# A helical minibinder against an HTH luxR-type domain-containing protein

The surface that this binder covers is mostly one side of a long helix, where leucine, isoleucine, phenylalanine and alanine side chains lie among glutamates and arginines. A second helix and a patch of strands complete the site. The target is an HTH luxR-type domain-containing protein from Hyphomicrobiales.

Target sequence: MTMLKMNSDVCQLRAEEERILASFTRRLIEIAAVSGARGTGTSATDALNTMRLPAIAVDRRGLIVDVNAAADAVFDNDVKIKDKRLFVRDLEARALLKAALDELANSAKLKSLIAEPIIIQRPDKLPVILRIWPFEGAARSSEQDVHALLTLNALGPKPGPPAEILAKTFRLTPSEAKLACIIARGAPPQIAARELKISRETARNQLKSVFAKTDTHRQSELVALLLQVE

The binder is an 80-residue chain with three helices, and it meets the target mainly through the first and third.

Starting design: SRAMMYRKLLGWFRRELSNVDPARVDPVFREADSAQREMRRLARHGPTPEEYRRAFRRLDAVIEALEALMAESAEIRRQQ

Co-folded model of the target and the binder:
Amino acid sequence: MTMLKMNSDVCQLRAEEERILASFTRRLIEIAAVSGARGTGTSATDALNTMRLPAIAVDRRGLIVDVNAAADAVFDNDVKIKDKRLFVRDLEARALLKAALDELANSAKLKSLIAEPIIIQRPDKLPVILRIWPFEGAARSSEQDVHALLTLNALGPKPGPPAEILAKTFRLTPSEAKLACIIARGAPPQIAARELKISRETARNQLKSVFAKTDTHRQSELVALLLQVE
Amino acid sequence: SRAMMYRKLLGWFRRELSNVDPARVDPVFREADSAQREMRRLARHGPTPEEYRRAFRRLDAVIEALEALMAESAEIRRQQ
Repeated sequence: MTMLKMNSDVCQLRAEEERILASFTRRLIEIAAVSGARGTGTSATDALNTMRLPAIAVDRRGLIVDVNAAADAVFDNDVKIKDKRLFVRDLEARALLKAALDELANSAKLKSLIAEPIIIQRPDKLPVILRIWPFEGAARSSEQDVHALLTLNALGPKPGPPAEILAKTFRLTPSEAKLACIIARGAPPQIAARELKISRETARNQLKSVFAKTDTHRQSELVALLLQVE
Repeated sequence: SRAMMYRKLLGWFRRELSNVDPARVDPVFREADSAQREMRRLARHGPTPEEYRRAFRRLDAVIEALEALMAESAEIRRQQ
């Protein structure tokens, strides 16, 4: 009796914890968006753009208020801007998006649709995962009347961090930073040498220098560190 | 990953707060890191309801502190 009740309480608490962690992330996103809209000189999506997270801000009617550069890289014939709205070719995903945006327009209820990603299928490409981050409180009354952010995650190999950022972060030379970018994609050193048009020996020496400057000892350790940048 | 987004968001906040006294800013980010590590540890080990509530209150306090610092940062910029 007591043990069964404790197990049920733990299961409920783990589910509650997951909701709390998601809420924490949403609250951080909302604070960043409000700061951008209220005169920091940044737009609602600028913070997410520095994180290379494709994001679109929409108003209560689902009209696009702002689009960051990372989102531009995702757009194609299957996912794009049309008539100031996000267009999705996948009919099932389009219906889900319309339903979510219609619920967003009814500002009394914001809770159920934010928990479920919308999977946008694309012919001959991996899917795009769309998430809706509805704003609560002060963010809804911003100058831009932003009611939600839409984030897009195009599945597939992600581009590595910019070489310039890696150079600044770890005090790498330009050549070392270019090598590090290629390594961060998961490429082996011989592929990096070929792309950079340098000898395998030169690439090995540069990689040795990168290990020293990042205080890493194995390529897997280096890749994990580099992917944490920005 | 949710952990990666969280860390990227905190990095952005730290840069935006560069015009605020580091003595006021740094403890908030240390607490954010500590509270998140504790929450992850608790999630792996099946904690009591009281332990979760305590960790959650720590995270809430961090959010409130960040909001206050961002407001202060914005005020400083407005006066410049």

Nothing here is measured experimentally: all structures and binding effects are computational predictions. Each step makes one mutation in the parent, meaning the best design so far, and the variant replaces the parent only if it ranks higher.

1. Our model suggests that Y to F at position 52 hinders recognition of the target. In the parent, this tyrosine on helix 3 rests against target L13 and E17. Phenylalanine, which lacks only the hydroxyl, keeps target E17 but exchanges L13 for E16 and I20. The ring still has partners, so the contacts do not readily explain the loss.

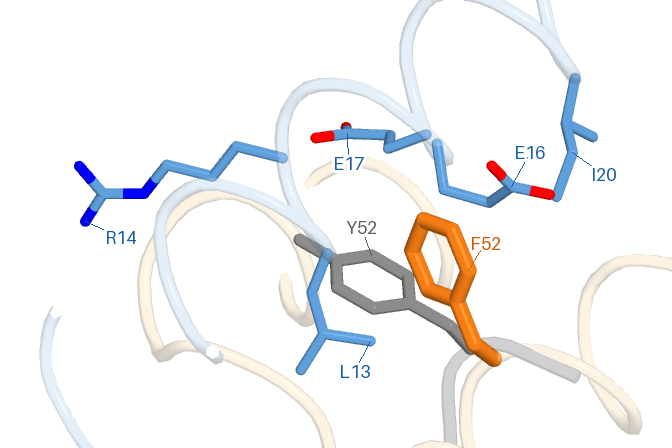
Y to F at position 52, with the old side chain in gray, the new one in orange, and target L13, R14, E16, E17 and I20 in blue. Only one of the repeated predictions is pictured each time, with dashes for its possible hydrogen bonds; some don't hold up in repeat predictions, and the text doesn't count them.

2. With Y to V at position 52, predicted binding is probably indistinguishable from the parent's. The short valine only grazes target L13, E16 and I20. An aromatic ring therefore seems dispensable here, although it is unclear why valine is tolerated when phenylalanine is not. Tyrosine stays.

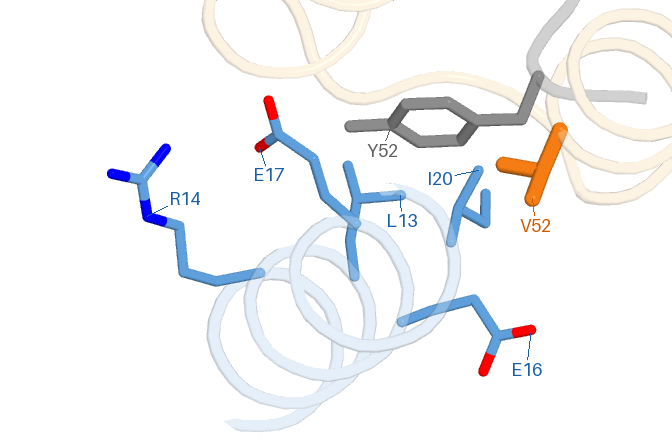
Y to V at position 52, beside target L13, R14, E16, E17 and I20.

3. What I to W at position 63 does to predicted binding is weaken it greatly. The isoleucine, on helix 3, fits against F24, R27 and L28 of the target's long helix. The tryptophan variant cannot be placed reliably, so its contacts are unknown. A likely reading is that the broad indole is too large for this space.

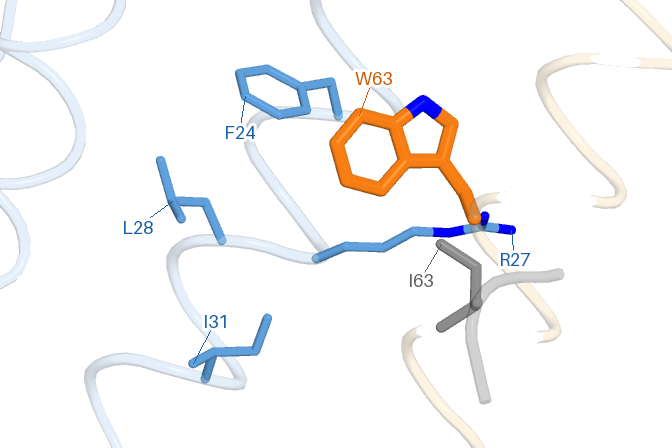
I to W at position 63, with target F24, R27, L28 and I31.

4. Under G to L at position 46, modelled binding to the target is essentially unaffected. The position lies in a binder loop, where neither residue makes a lasting contact with the target. The added hydrophobic side chain apparently finds nothing to bury itself against, and the parent keeps its glycine.

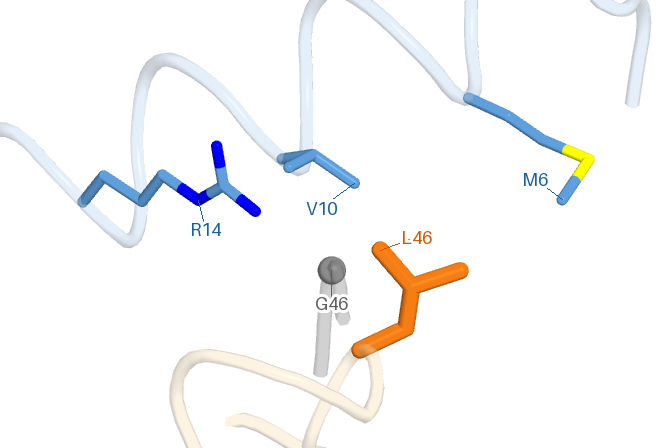
G to L at position 46, shown with target M6, V10 and R14.

5. The variant with L to Y at position 9 is set against the parent, and its computed binding is far inferior. From helix 1, the leucine reaches target L28, I29 and M51, a nonpolar cluster spanning two helices. No trustworthy arrangement of the complex emerges with tyrosine. Its rigid ring and polar hydroxyl probably suit this cluster poorly.

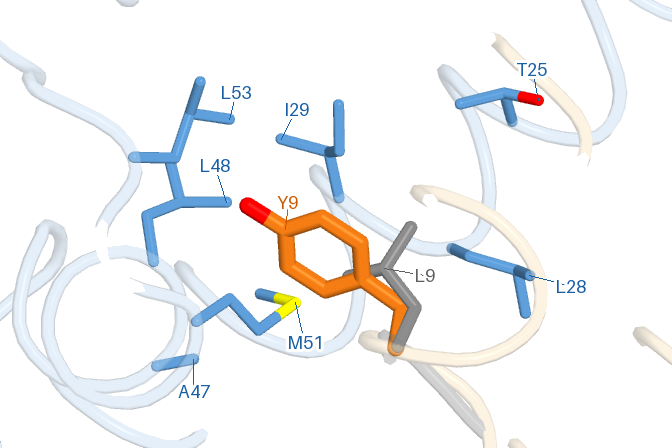
L to Y at position 9, laid onto the parent's pose, with target T25, L28, I29, A47, L48, M51 and L53.

6. Swapped into the parent, R to K at position 77 does not appreciably alter predicted binding. The arginine, near the end of helix 3, just brushes target T40, and lysine has no steady partner. The mutation preserves the positive charge and gives up only a marginal contact, which may be why it matters so little.

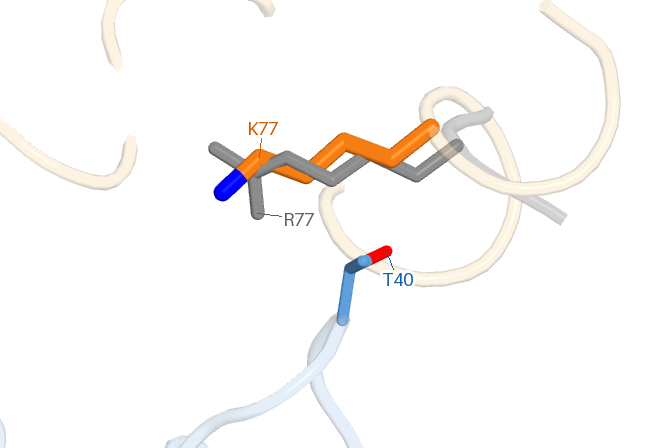
R to K at position 77, shown with target T40.

7. Our model suggests that L to F at position 59 does not affect recognition of the target. On helix 3, leucine touches target F24, while phenylalanine also reaches I20. Elsewhere, binder L9 gains target T25, but binder M39 loses target E17 and binder Y52 loses target L13. The gains and losses may cancel, and leucine remains.

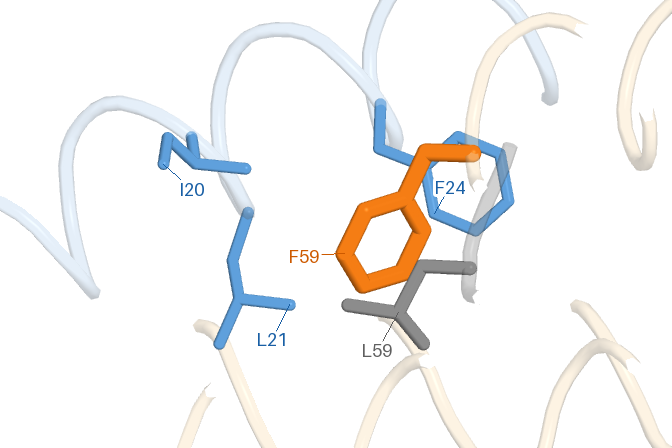
L to F at position 59, beside target I20, L21 and F24.

8. With L to K at position 9, binding is predicted to be far looser than the parent's. Leucine nestles among target L28, I29 and M51, whereas the lysine variant has no dependable placement. Burying a charge among such side chains is generally costly. Together with the tyrosine result, this suggests that the site needs a moderately sized, nonpolar residue.

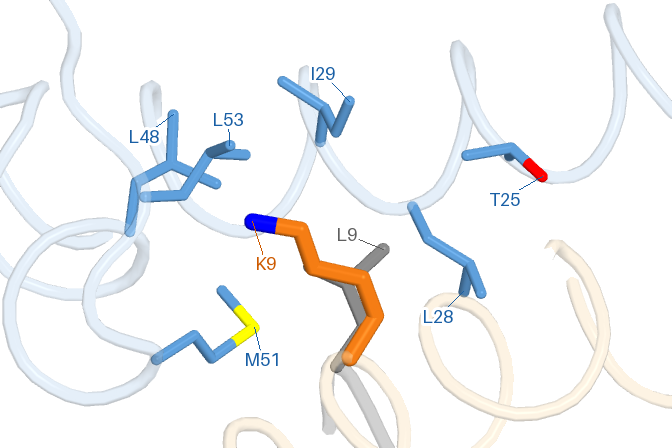
L to K at position 9, laid onto the parent's pose, with target T25, L28, I29, L48, M51 and L53.

9. What L to M at position 59 does to computed binding is leave it much as it is. Methionine lies against target F24 just as leucine does, and binder A43 picks up target E17. Three hydrophobic residues now give similar results here, so exact shape seems unimportant. The parent is unchanged.

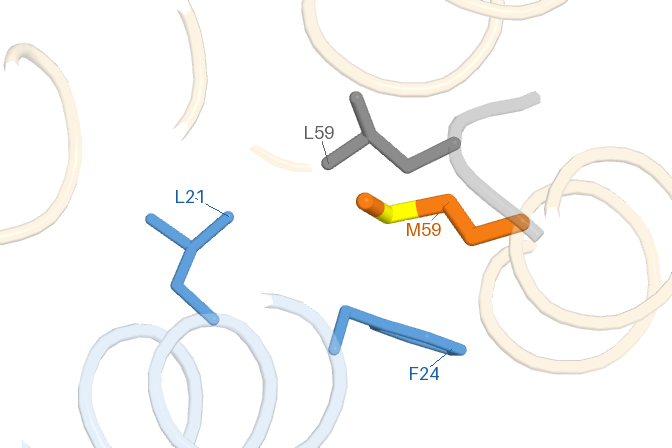
L to M at position 59, beside target L21 and F24.

10. Under F to E at position 56, predicted binding to the target is far better. Both side chains reach from helix 3 to target I20, and the contacts change elsewhere. Binder R15 forms a salt bridge with target E230, binder M5 and K8 gain target I29 and L53 respectively, and binder R2 is no longer close to the like charge of target R131. Glutamate may also suit this spot because the positive R19 of the target is nearby. The variant becomes the parent.

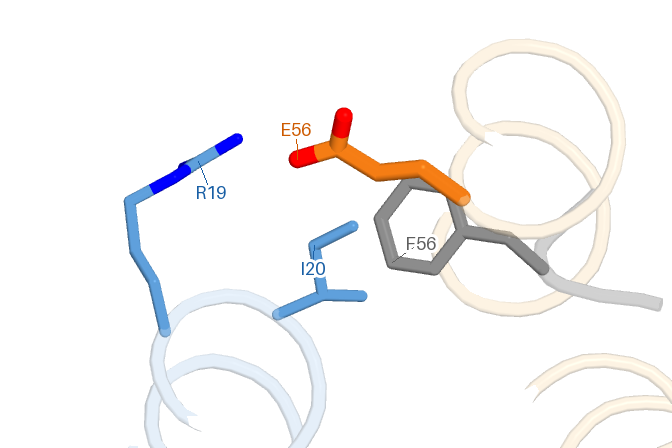
F to E at position 56, with target R19 and I20.

11. The variant with V to L at position 62 is set against the new parent, and its modelled binding is inferior. Either residue on helix 3 touches target F24. However, binder Q36 loses that ring, binder A43 loses target E17, and binder R2 leaves target L21 and again approaches target R131. The longer side chain may nudge the binder out of its fit, and valine is retained.

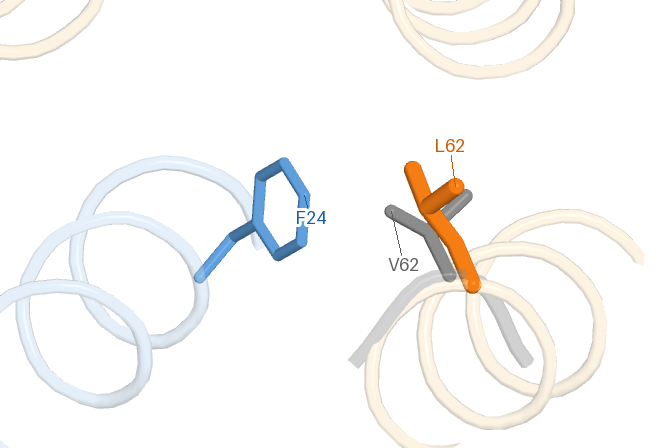
V to L at position 62, beside target F24.

12. Swapped into the parent, R to L at position 2 boosts predicted binding. At the start of helix 1, arginine forms a salt bridge with target E18 and touches L21 and A22. Leucine gives up the bridge, keeps the other contacts and adds target T25, R131 and W133. Binder Y6 gains target L21, while binder M5 loses target I29 and L53 and binder Q36 loses target F24. A neutral side chain plausibly settles more easily beside the target's arginine and tryptophan. This mutation is carried forward.

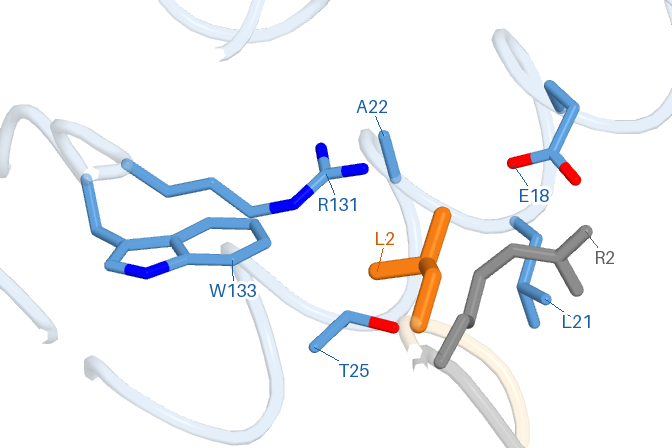
R to L at position 2, among target E18, L21, A22, T25, R131 and W133.

13. Our model suggests that L to F at position 42 has little effect on recognition of the target. The leucine, on helix 2, has no persistent target contact. Phenylalanine only skims target L13, and binder A43 loses target E17. The position seems too peripheral for extra bulk to help, and the parent stands.

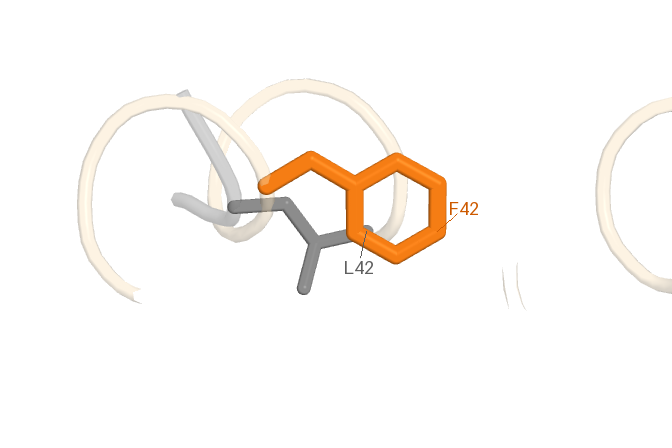
L to F at position 42, with no target residue close enough to be drawn.

14. With E to D at position 67, expected binding is probably indistinguishable from the parent's. Both acidic residues lean from helix 3 onto target I31. Shortening the side chain by one methylene preserves both charge and contact, which is consistent with the even result. Glutamate stays.

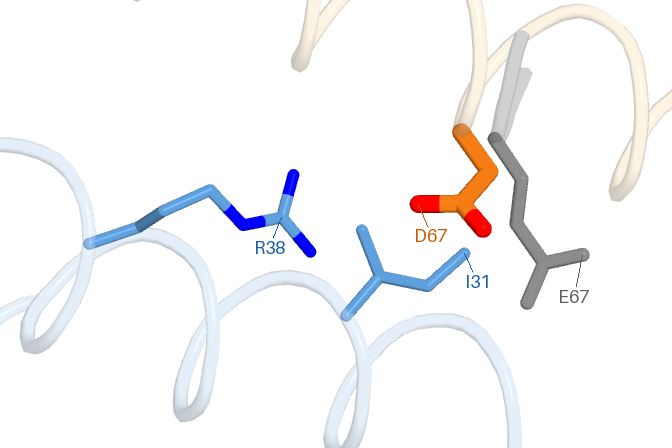
E to D at position 67, shown with target I31 and R38.

15. What M to L at position 5 does to predicted binding is leave it about the same. Methionine extends from helix 1 to target T25, W133 and T151. Leucine keeps the first two and trades T151 for target L53. One medium-sized hydrophobic residue appears able to stand in for the other, and methionine is kept.

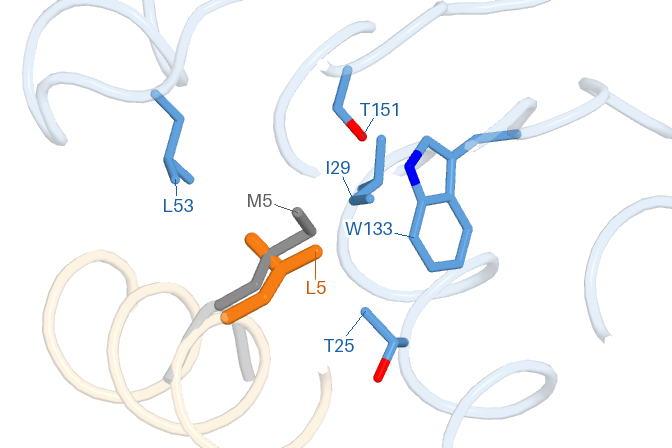
M to L at position 5, among target T25, I29, L53, W133 and T151.

16. Under M to K at position 5, computed binding to the target is far worse. Lysine abandons target T25, W133 and T151 and touches only L53. Binder K8 loses target L53 and comes near the like charge of target R52, binder L2 loses target T25, and binder W12 loses a hydrogen bond to target T50. New contacts from binder L10 and M70 to target L28 and I31 do not compensate. Since leucine is tolerated, the charge is the likely cause.

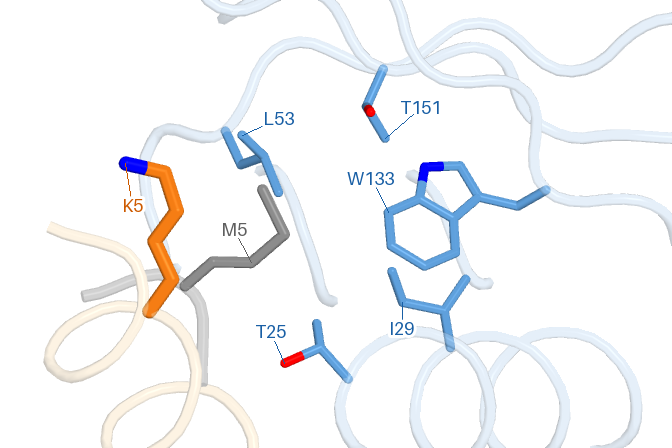
M to K at position 5, among target T25, I29, L53, W133 and T151.

17. The variant with L to Y at position 2 is set against the parent, and its predicted binding is inferior. Tyrosine retains target A22, T25 and W133 but loses L21 and R131. Binder Y6 also loses target L21, and binder K8 leaves target L53 and nears R52, although binder R15 gains packing against target E230. The larger ring may seat the start of helix 1 less well, and leucine remains.

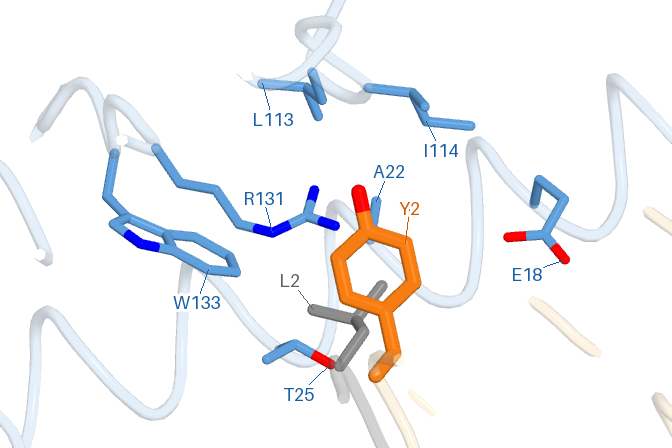
L to Y at position 2, with target E18, A22, T25, L113, I114, R131 and W133.

18. Swapped into the parent, Y to R at position 6 boosts modelled binding. Tyrosine on helix 1 covers target L21, F24 and L28. Arginine keeps the first two, and both lies against and hydrogen-bonds to target T25. Binder L10, Q36 and M39 gain target L28, F24 and L21 respectively, while binder L2 loses target L21, A22 and T25. Arginine probably fits because its long stem preserves packing while the residue also finds a polar partner. The variant becomes the parent.

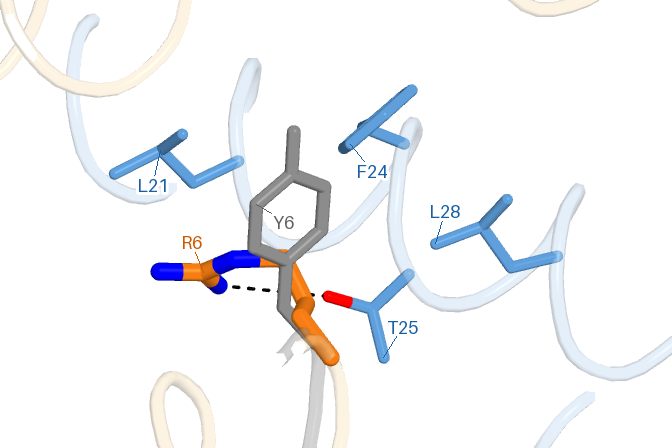
Y to R at position 6, beside target L21, F24, T25 and L28.

The best design overall combines F to E at position 56, R to L at position 2 and Y to R at position 6. It is predicted to bind far better than the starting design, and its interface is modelled with confidence.

Final design: SLAMMRRKLLGWFRRELSNVDPARVDPVFREADSAQREMRRLARHGPTPEEYRRAERRLDAVIEALEALMAESAEIRRQQ

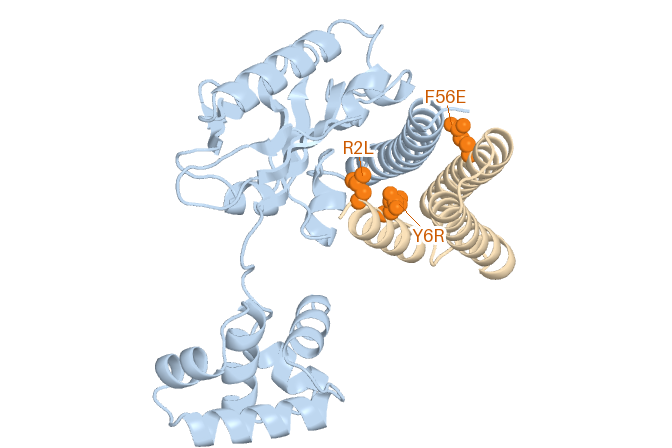
The whole final complex, with the target in pale blue, the binder in pale orange and the side chains that differ from the start as orange spheres.

For this target, the predictions favor a closely fitted hydrophobic core. Binder L9 and I63 flank target L28, binder W12 and F13 cover target A32, and binder L59 and V62 gather around target F24. Leucine at position 9, isoleucine at 63 and valine at 62 each outrank the larger replacements tried, whereas position 59 accepts several nonpolar shapes. Toward target W133, the favored binder residues are leucine at position 2 and methionine or leucine at 5.

Around that core, the predictions favor polar residues that have partners. In the final model, binder R6 hydrogen-bonds to target T25, and binder Y52 to the backbone of target L13. Binder D60 forms a salt bridge with target R27, and binder E56 forms one with target R19 despite the nearby negative charge of target E16. Mutations at the outlying binder positions 42, 46 and 77 bring no predicted gain. The choices to avoid most are lysine at positions 5 and 9 and a bulky aromatic ring at positions 9 and 63.